The starting design is a nanobody modelled against an AlpA family phage regulatory protein from Vibrio.

Target: MKLITLLQVKNLTGLSKTSIYKLMRNGCFPLNIKVGSRSSRWVENEVIEWSRIERLLSNFPEITSTQKRVNWGSVKRVFIS

Starting binder: QVQLVESGGGLVQAGGSLRLSCAASESTFSTYAMGWFRQAPGPEREFVATIASSGSFTYYRNSVKGRFTISRDNAKNTVYLQMNNMKPEDTAVYYCAAFEFIPGSLDVKRIYWGQGTQVTVSS

Predicted structure:
Amino acid sequence: MKLITLLQVKNLTGLSKTSIYKLMRNGCFPLNIKVGSRSSRWVENEVIEWSRIERLLSNFPEITSTQKRVNWGSVKRVFIS
Amino acid sequence: QVQLVESGGGLVQAGGSLRLSCAASESTFSTYAMGWFRQAPGPEREFVATIASSGSFTYYRNSVKGRFTISRDNAKNTVYLQMNNMKPEDTAVYYCAAFEFIPGSLDVKRIYWGQGTQVTVSS
């Protein structure tokens, strides 16, 4: 499991910080993991999987943005205590 | 190269439930994102649900959210669609799809389709 920074998430997804956090609040993006008291990280594979599905779904324009409200909060944190 | 075989379709009364299964022929099943699509007479195939390769993320067409649940069992190379509180408008041929991605990329290389299974909801 590889953890990545906000900058790496932005580079991977093309999203702004504001957009990432808005999507997280709406249950539409992988949740971050706090490392120590002040650092936030994301699981790289979760962000890759999210990005792949988002690009795939863009090829089906009848799919609405409300369908992106699937529960991302259940994503496992198996290697972070 | 990937073969997908749907099962579990049939006739159901409105308000009833069905569970579709889609078995994949490949040991690399765990690397594919999977989806269910449906086609009623006339319109093109429409998206129903998709699930990430890990099973951690799911997406639904708005009209089925809360009624349908997609899931996968990577040990059995199988994806499922549990359909509850079914309505006549859910009547369609349901297709399983597997999405192969270009290595190191976000882009789809290939989509594999199953043969389809008929679901009919009587009022």

Residues are numbered sequentially along each chain, not by an antibody scheme. The binder's CDR2 lies against the target's helix around Glu49 and Trp50, CDR3 meets Arg52, Arg55 and Leu56, and framework phenylalanines cover Leu57, Phe60 and Ile63. Every structure and change in binding here is predicted rather than measured. Each round mutates the incumbent, the best binder so far.

## Round 1

Problem: Phe101 in CDR3 rests against the target's Arg52. If the incumbent acquires Phe101Leu, which way does predicted binding move?

Solution: Downward. No reliable pose emerges, so contacts cannot explain the drop, but leucine may miss the cation–π attraction between a ring and arginine.

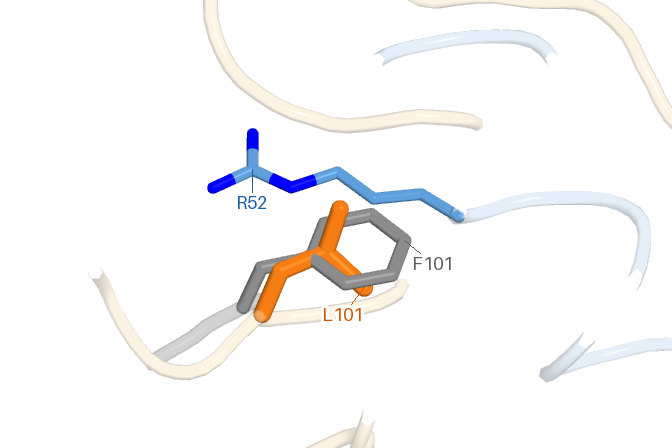
Phe101Leu near Arg52, with the old side chain gray, the new one orange and target residues blue. Here and below, any dashes link polar atoms that lie close in one sampled model; only those that persist from model to model count as bonds in the text.

## Round 2

Problem: Phe57 in CDR2 touches the target's Pro30, Glu46, Glu49, Trp72 and Val75. Is Phe57Leu good or bad for predicted binding?

Solution: Neither, so phenylalanine stays. Leucine contacts Glu49, Val70 and Trp72, apparently an adequate substitute in this pose.

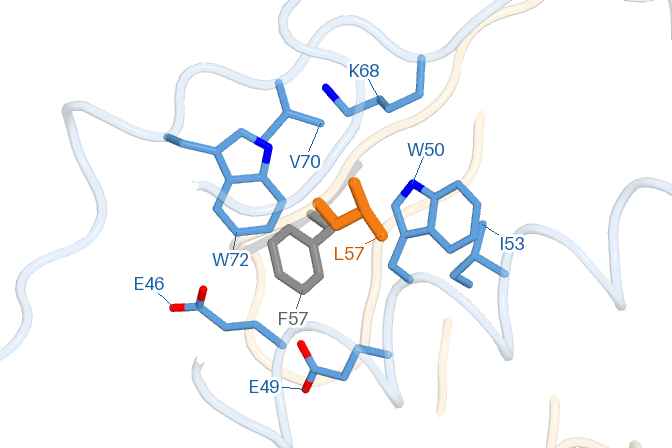
Phe57Leu with the target's Glu49, Val70 and Trp72.

## Round 3

Problem: Ser53 in CDR2 grazes the target's Glu49. Does Ser53Arg leave modelled binding better or worse?

Solution: Far better, and it is carried forward. Arginine lies against Glu49, forming a salt bridge and a backbone hydrogen bond. The binder shifts, bringing its Ala33 onto the target's Ile53 and its Phe57 onto Cys28 and Phe29. A long, positive side chain probably suits this acidic spot.

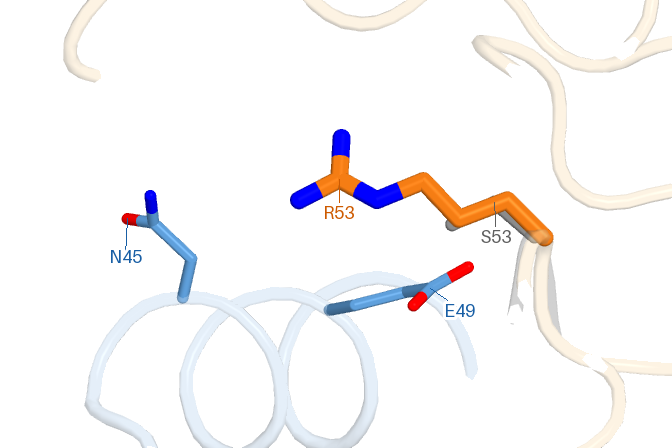
Ser53Arg with the target's Asn45 and Glu49.

## Round 4

Problem: Phe57 now touches the target's Cys28, Phe29, Pro30, Glu49, Trp50 and Ile53. Is the binder improved by Phe57Met?

Solution: It appears not; predicted binding worsens sharply. The binder docks differently, and methionine reaches only Glu49 and Trp50. The ring seems to matter more in the incumbent's pose than in the starting one, where leucine sufficed.

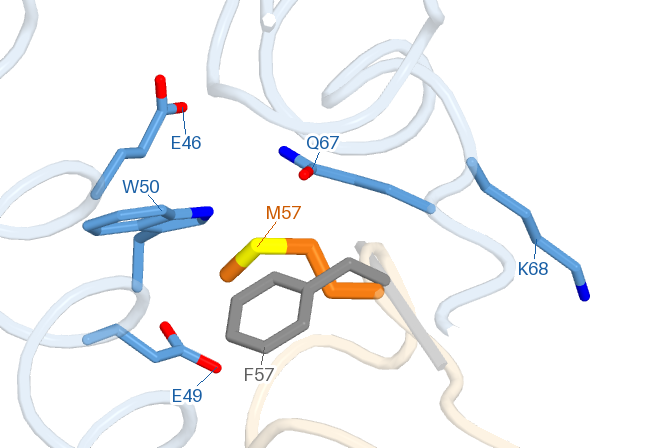
Phe57Met with the target's Glu49 and Trp50.

## Round 5

Problem: Phe99 in CDR3 leans on the target's Leu56. What is Phe99Met likely to do to modelled binding?

Solution: Likely nothing, and it is not kept. Methionine also covers Leu56, suggesting that a hydrophobic side chain is enough.

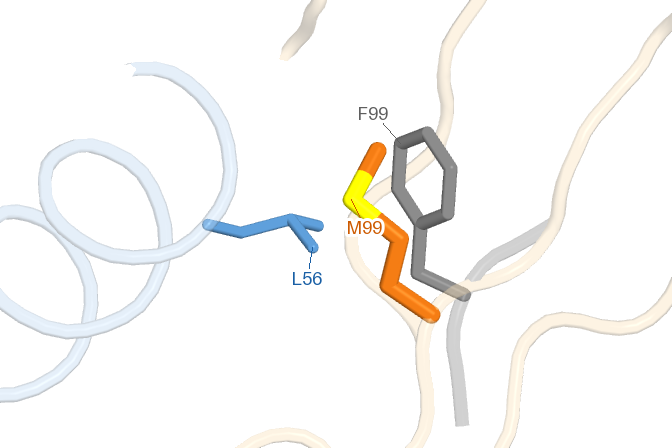
Phe99Met with the target's Leu56.

## Round 6

Problem: Thr58 in CDR2 shares a backbone-to-backbone hydrogen bond with the target's Gly27. Does Thr58Phe leave predicted affinity intact?

Solution: No, it drops steeply. Phenylalanine meets Gly73 instead, and the shifted binder loses both that bond and Arg53's packing against the target's Glu49. The ring is probably too bulky for the incumbent's pose.

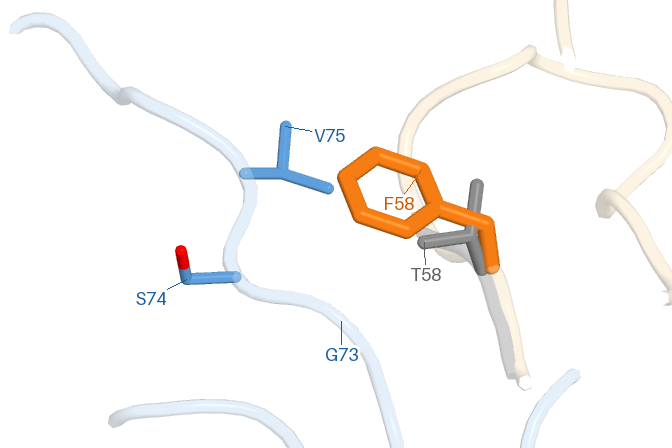
Thr58Phe with the target's Gly73, Ser74 and Val75.

## Round 7

Problem: Phe101 still sits on the target's Arg52. Which way would Phe101Glu move predicted binding?

Solution: Far downward. Without a dependable pose the cause is uncertain, but an opposite charge seems no replacement for the ring.

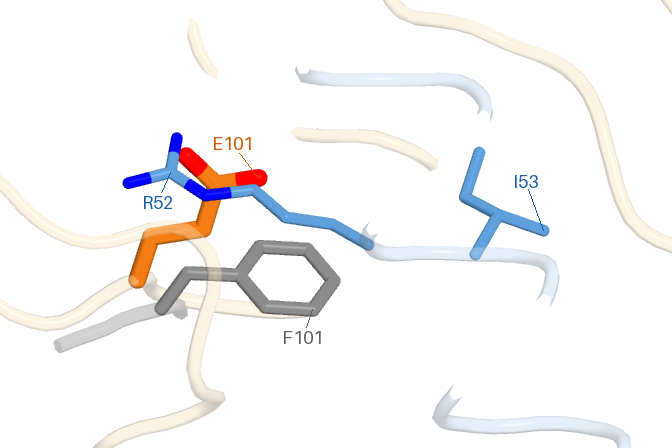
Phe101Glu with the target's Arg52 and Ile53.

## Round 8

Problem: Ser105 in CDR3 makes a backbone hydrogen bond to the target's Arg52. Is Ser105Arg good or bad for computed binding?

Solution: Neither, so serine stays. The bond survives a shift in pose, presumably because it does not depend on the side chain.

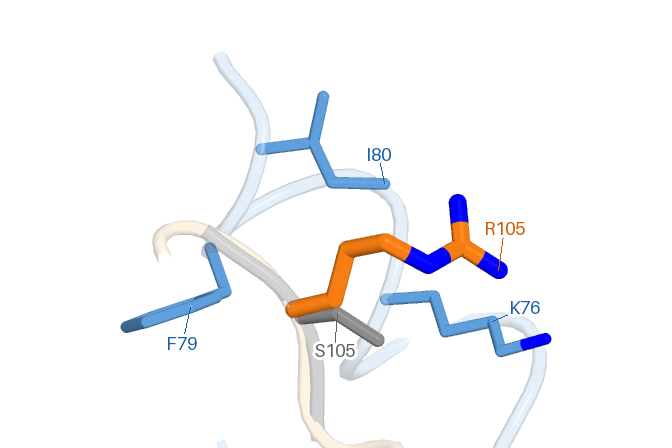
Ser105Arg with the target's Lys76, Phe79 and Ile80.

## Round 9

Problem: Pro103 in CDR3 only brushes the target's Arg52. Does Pro103Val make predicted binding better or worse?

Solution: Neither; it looks about equal, and proline stays. The pose shifts, but valine is just as peripheral and probably contributes little.

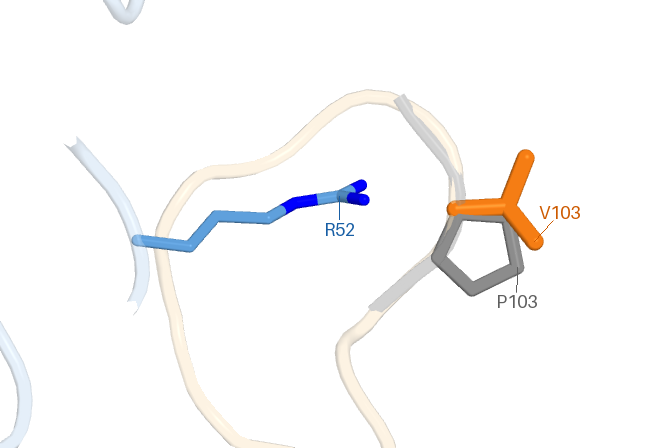
Pro103Val with the target's Arg52.

## Round 10

Problem: Asp107 in CDR3 forms a salt bridge with the target's Arg55. Is the binder improved by Asp107Trp?

Solution: It appears not; modelled binding is much weaker. In a shifted pose, tryptophan lies against Arg55 and Arg77, which seemingly cannot repay the lost charge pair.

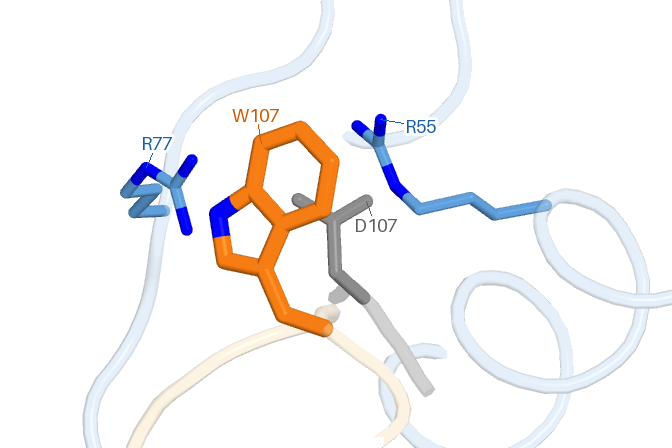
Asp107Trp with the target's Arg55 and Arg77.

## Round 11

Problem: Thr58 pairs its backbone with that of the target's Gly27. What is Thr58Trp likely to do to predicted binding?

Solution: Likely diminish it greatly. The pairing disappears, and tryptophan scarcely reaches Ser74. The binder's Arg53 loses its packing on the target's Glu49 and nears the like-charged Arg52. Again, bulk appears to unseat CDR2.

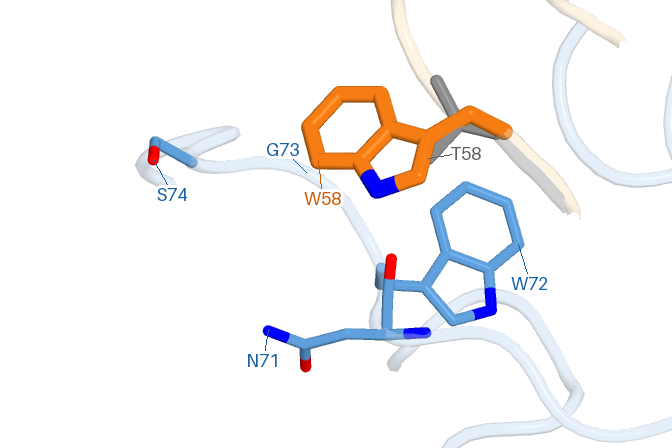
Thr58Trp with the target's Asn71, Trp72, Gly73 and Ser74.

## Round 12

Problem: Arg53 holds the target's Glu49 through packing, a backbone hydrogen bond and a salt bridge. Does Arg53Lys leave predicted affinity intact?

Solution: Yes, though arginine stays. Lysine keeps the packing and hydrogen bond without the salt bridge, so length and positive charge may matter more than that exact pairing.

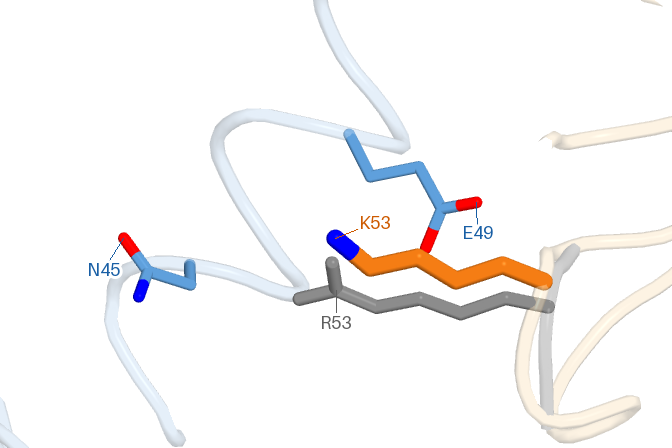
Arg53Lys with the target's Asn45 and Glu49.

## Round 13

Problem: Tyr59 in CDR2 touches the target's Cys28 and Leu57 and hydrogen-bonds to Trp50. Which way would Tyr59Phe move predicted binding?

Solution: Upward, making this the new incumbent. Phenylalanine nestles against Trp50, Ile53, Glu54, Leu57 and Gln67. As the pose shifts, the binder's Tyr60 and Asn62 gain backbone hydrogen bonds with the target's Thr64 and Glu62, respectively. Losing the hydroxyl probably lets the ring settle into this largely hydrophobic patch.

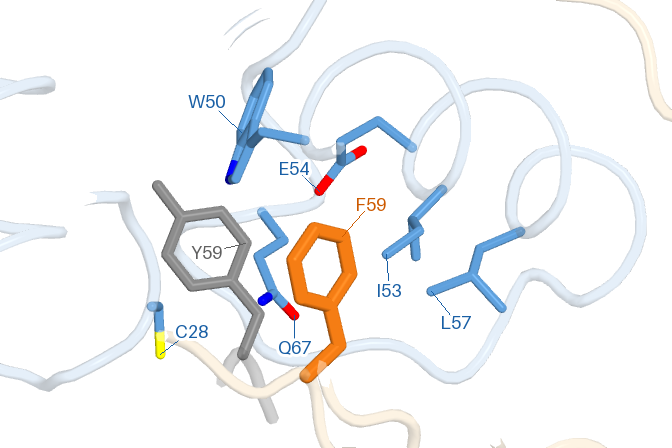
Tyr59Phe with the target's Cys28, Trp50, Ile53, Glu54, Leu57 and Gln67.

## Round 14

Problem: Arg53 retains its packing, salt bridge and backbone hydrogen bond with the target's Glu49. Is Arg53Ser good or bad for modelled binding?

Solution: Very bad. Serine offers Glu49 only a hydrogen bond, and the shifted binder's Ala33 leaves the target's Ile53. The long, basic side chain seems necessary even alongside Phe59.

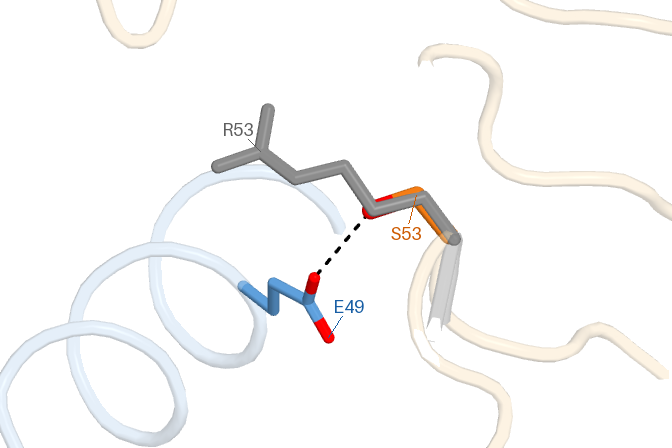
Arg53Ser with the target's Glu49.

## Round 15

Problem: Phe101 lies against the target's Arg52. Does Phe101Ile leave predicted binding better or worse?

Solution: Far worse. Isoleucine still touches Arg52, although the pose shifts and some framework contacts are lost. Taken with leucine and glutamate, this suggests that aromatic character is what counts.

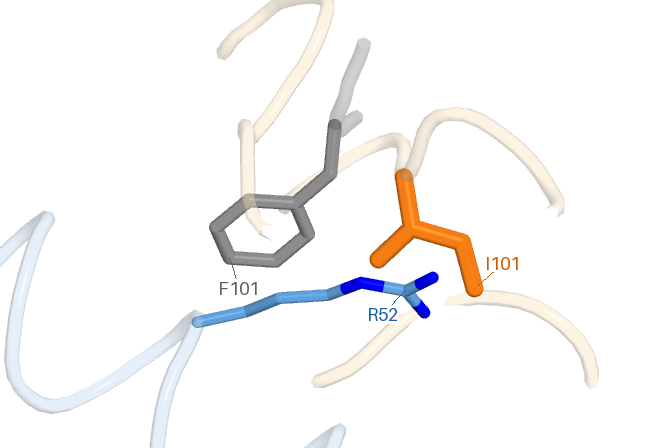
Phe101Ile with the target's Arg52.

## Round 16

Problem: Gly104 in CDR3 skims the target's Arg52 and Phe79. Is the binder improved by Gly104Asp?

Solution: It appears not; predicted binding hardly changes, and glycine stays. Aspartate only grazes Arg52, forming no salt bridge. The pose shifts and sheds the same framework contacts as with Phe101Ile, so those losses alone probably do not explain that round's drop.

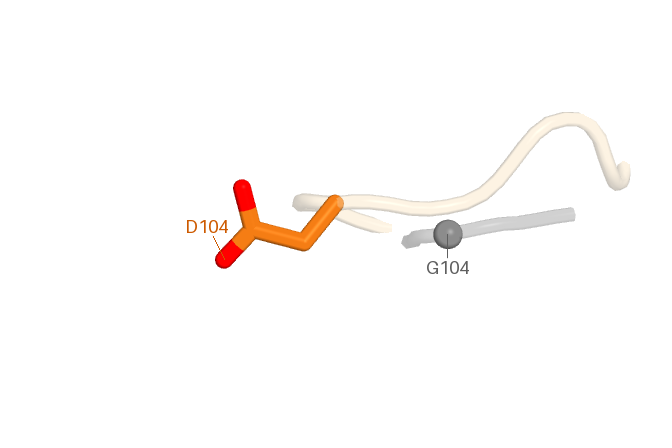
Gly104Asp, with no target residue close enough to be drawn.

## Round 17

Problem: Gly104 remains in faint contact with the target's Arg52 and Phe79. What is Gly104Ile likely to do to computed binding?

Solution: Likely nothing, and it is not kept. Isoleucine settles against Phe79, while the binder's Tyr60 and Asn62 lose hydrogen bonds to the target's Thr64. The changes may cancel out.

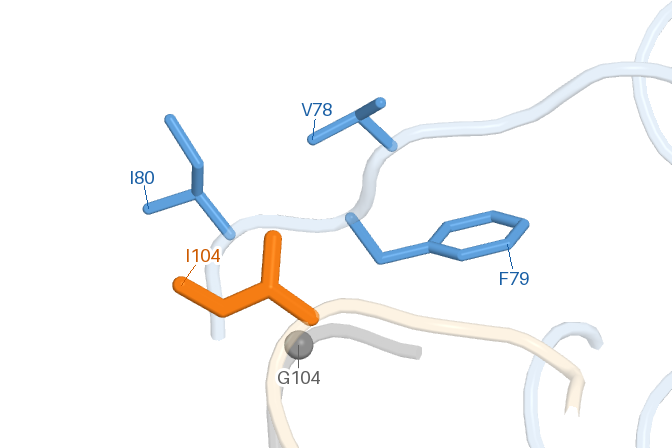
Gly104Ile with the target's Val78, Phe79 and Ile80.

## The resulting design

The best design carries Ser53Arg/Tyr59Phe. It has a confidently modelled interface and is predicted to bind far better than the start.

Final binder: QVQLVESGGGLVQAGGSLRLSCAASESTFSTYAMGWFRQAPGPEREFVATIARSGSFTFYRNSVKGRFTISRDNAKNTVYLQMNNMKPEDTAVYYCAAFEFIPGSLDVKRIYWGQGTQVTVSS

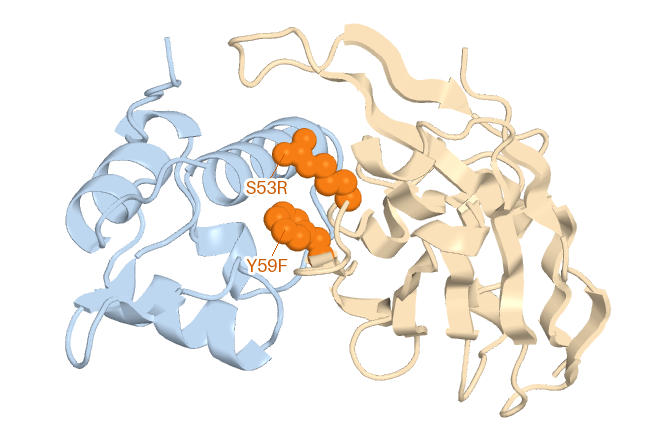
The whole final complex, with the target pale blue, the binder pale orange and the side chains that differ from the start as orange spheres.

The predictions favor a binder that grips the target's helix from Glu49 to Leu57 with both CDR2 and CDR3. In CDR2, they favor arginine or lysine at 53 facing the target's Glu49, phenylalanine at 57 spanning Cys28 to Pro30 and the helix, and phenylalanine over tyrosine at 59. Threonine at 58 accommodates the backbone pairing with the target's Gly27.

In CDR3, they favor phenylalanine at 101 against the target's Arg52, aspartate at 107 opposite Arg55, and a hydrophobic residue at 99 over Leu56. Binder positions 103 to 105 tolerate the substitutions tried, without gain. The changes to avoid are serine at 53, methionine at 57, bulky rings at 58, aliphatic or acidic residues at 101, and trading the charge at 107 for tryptophan.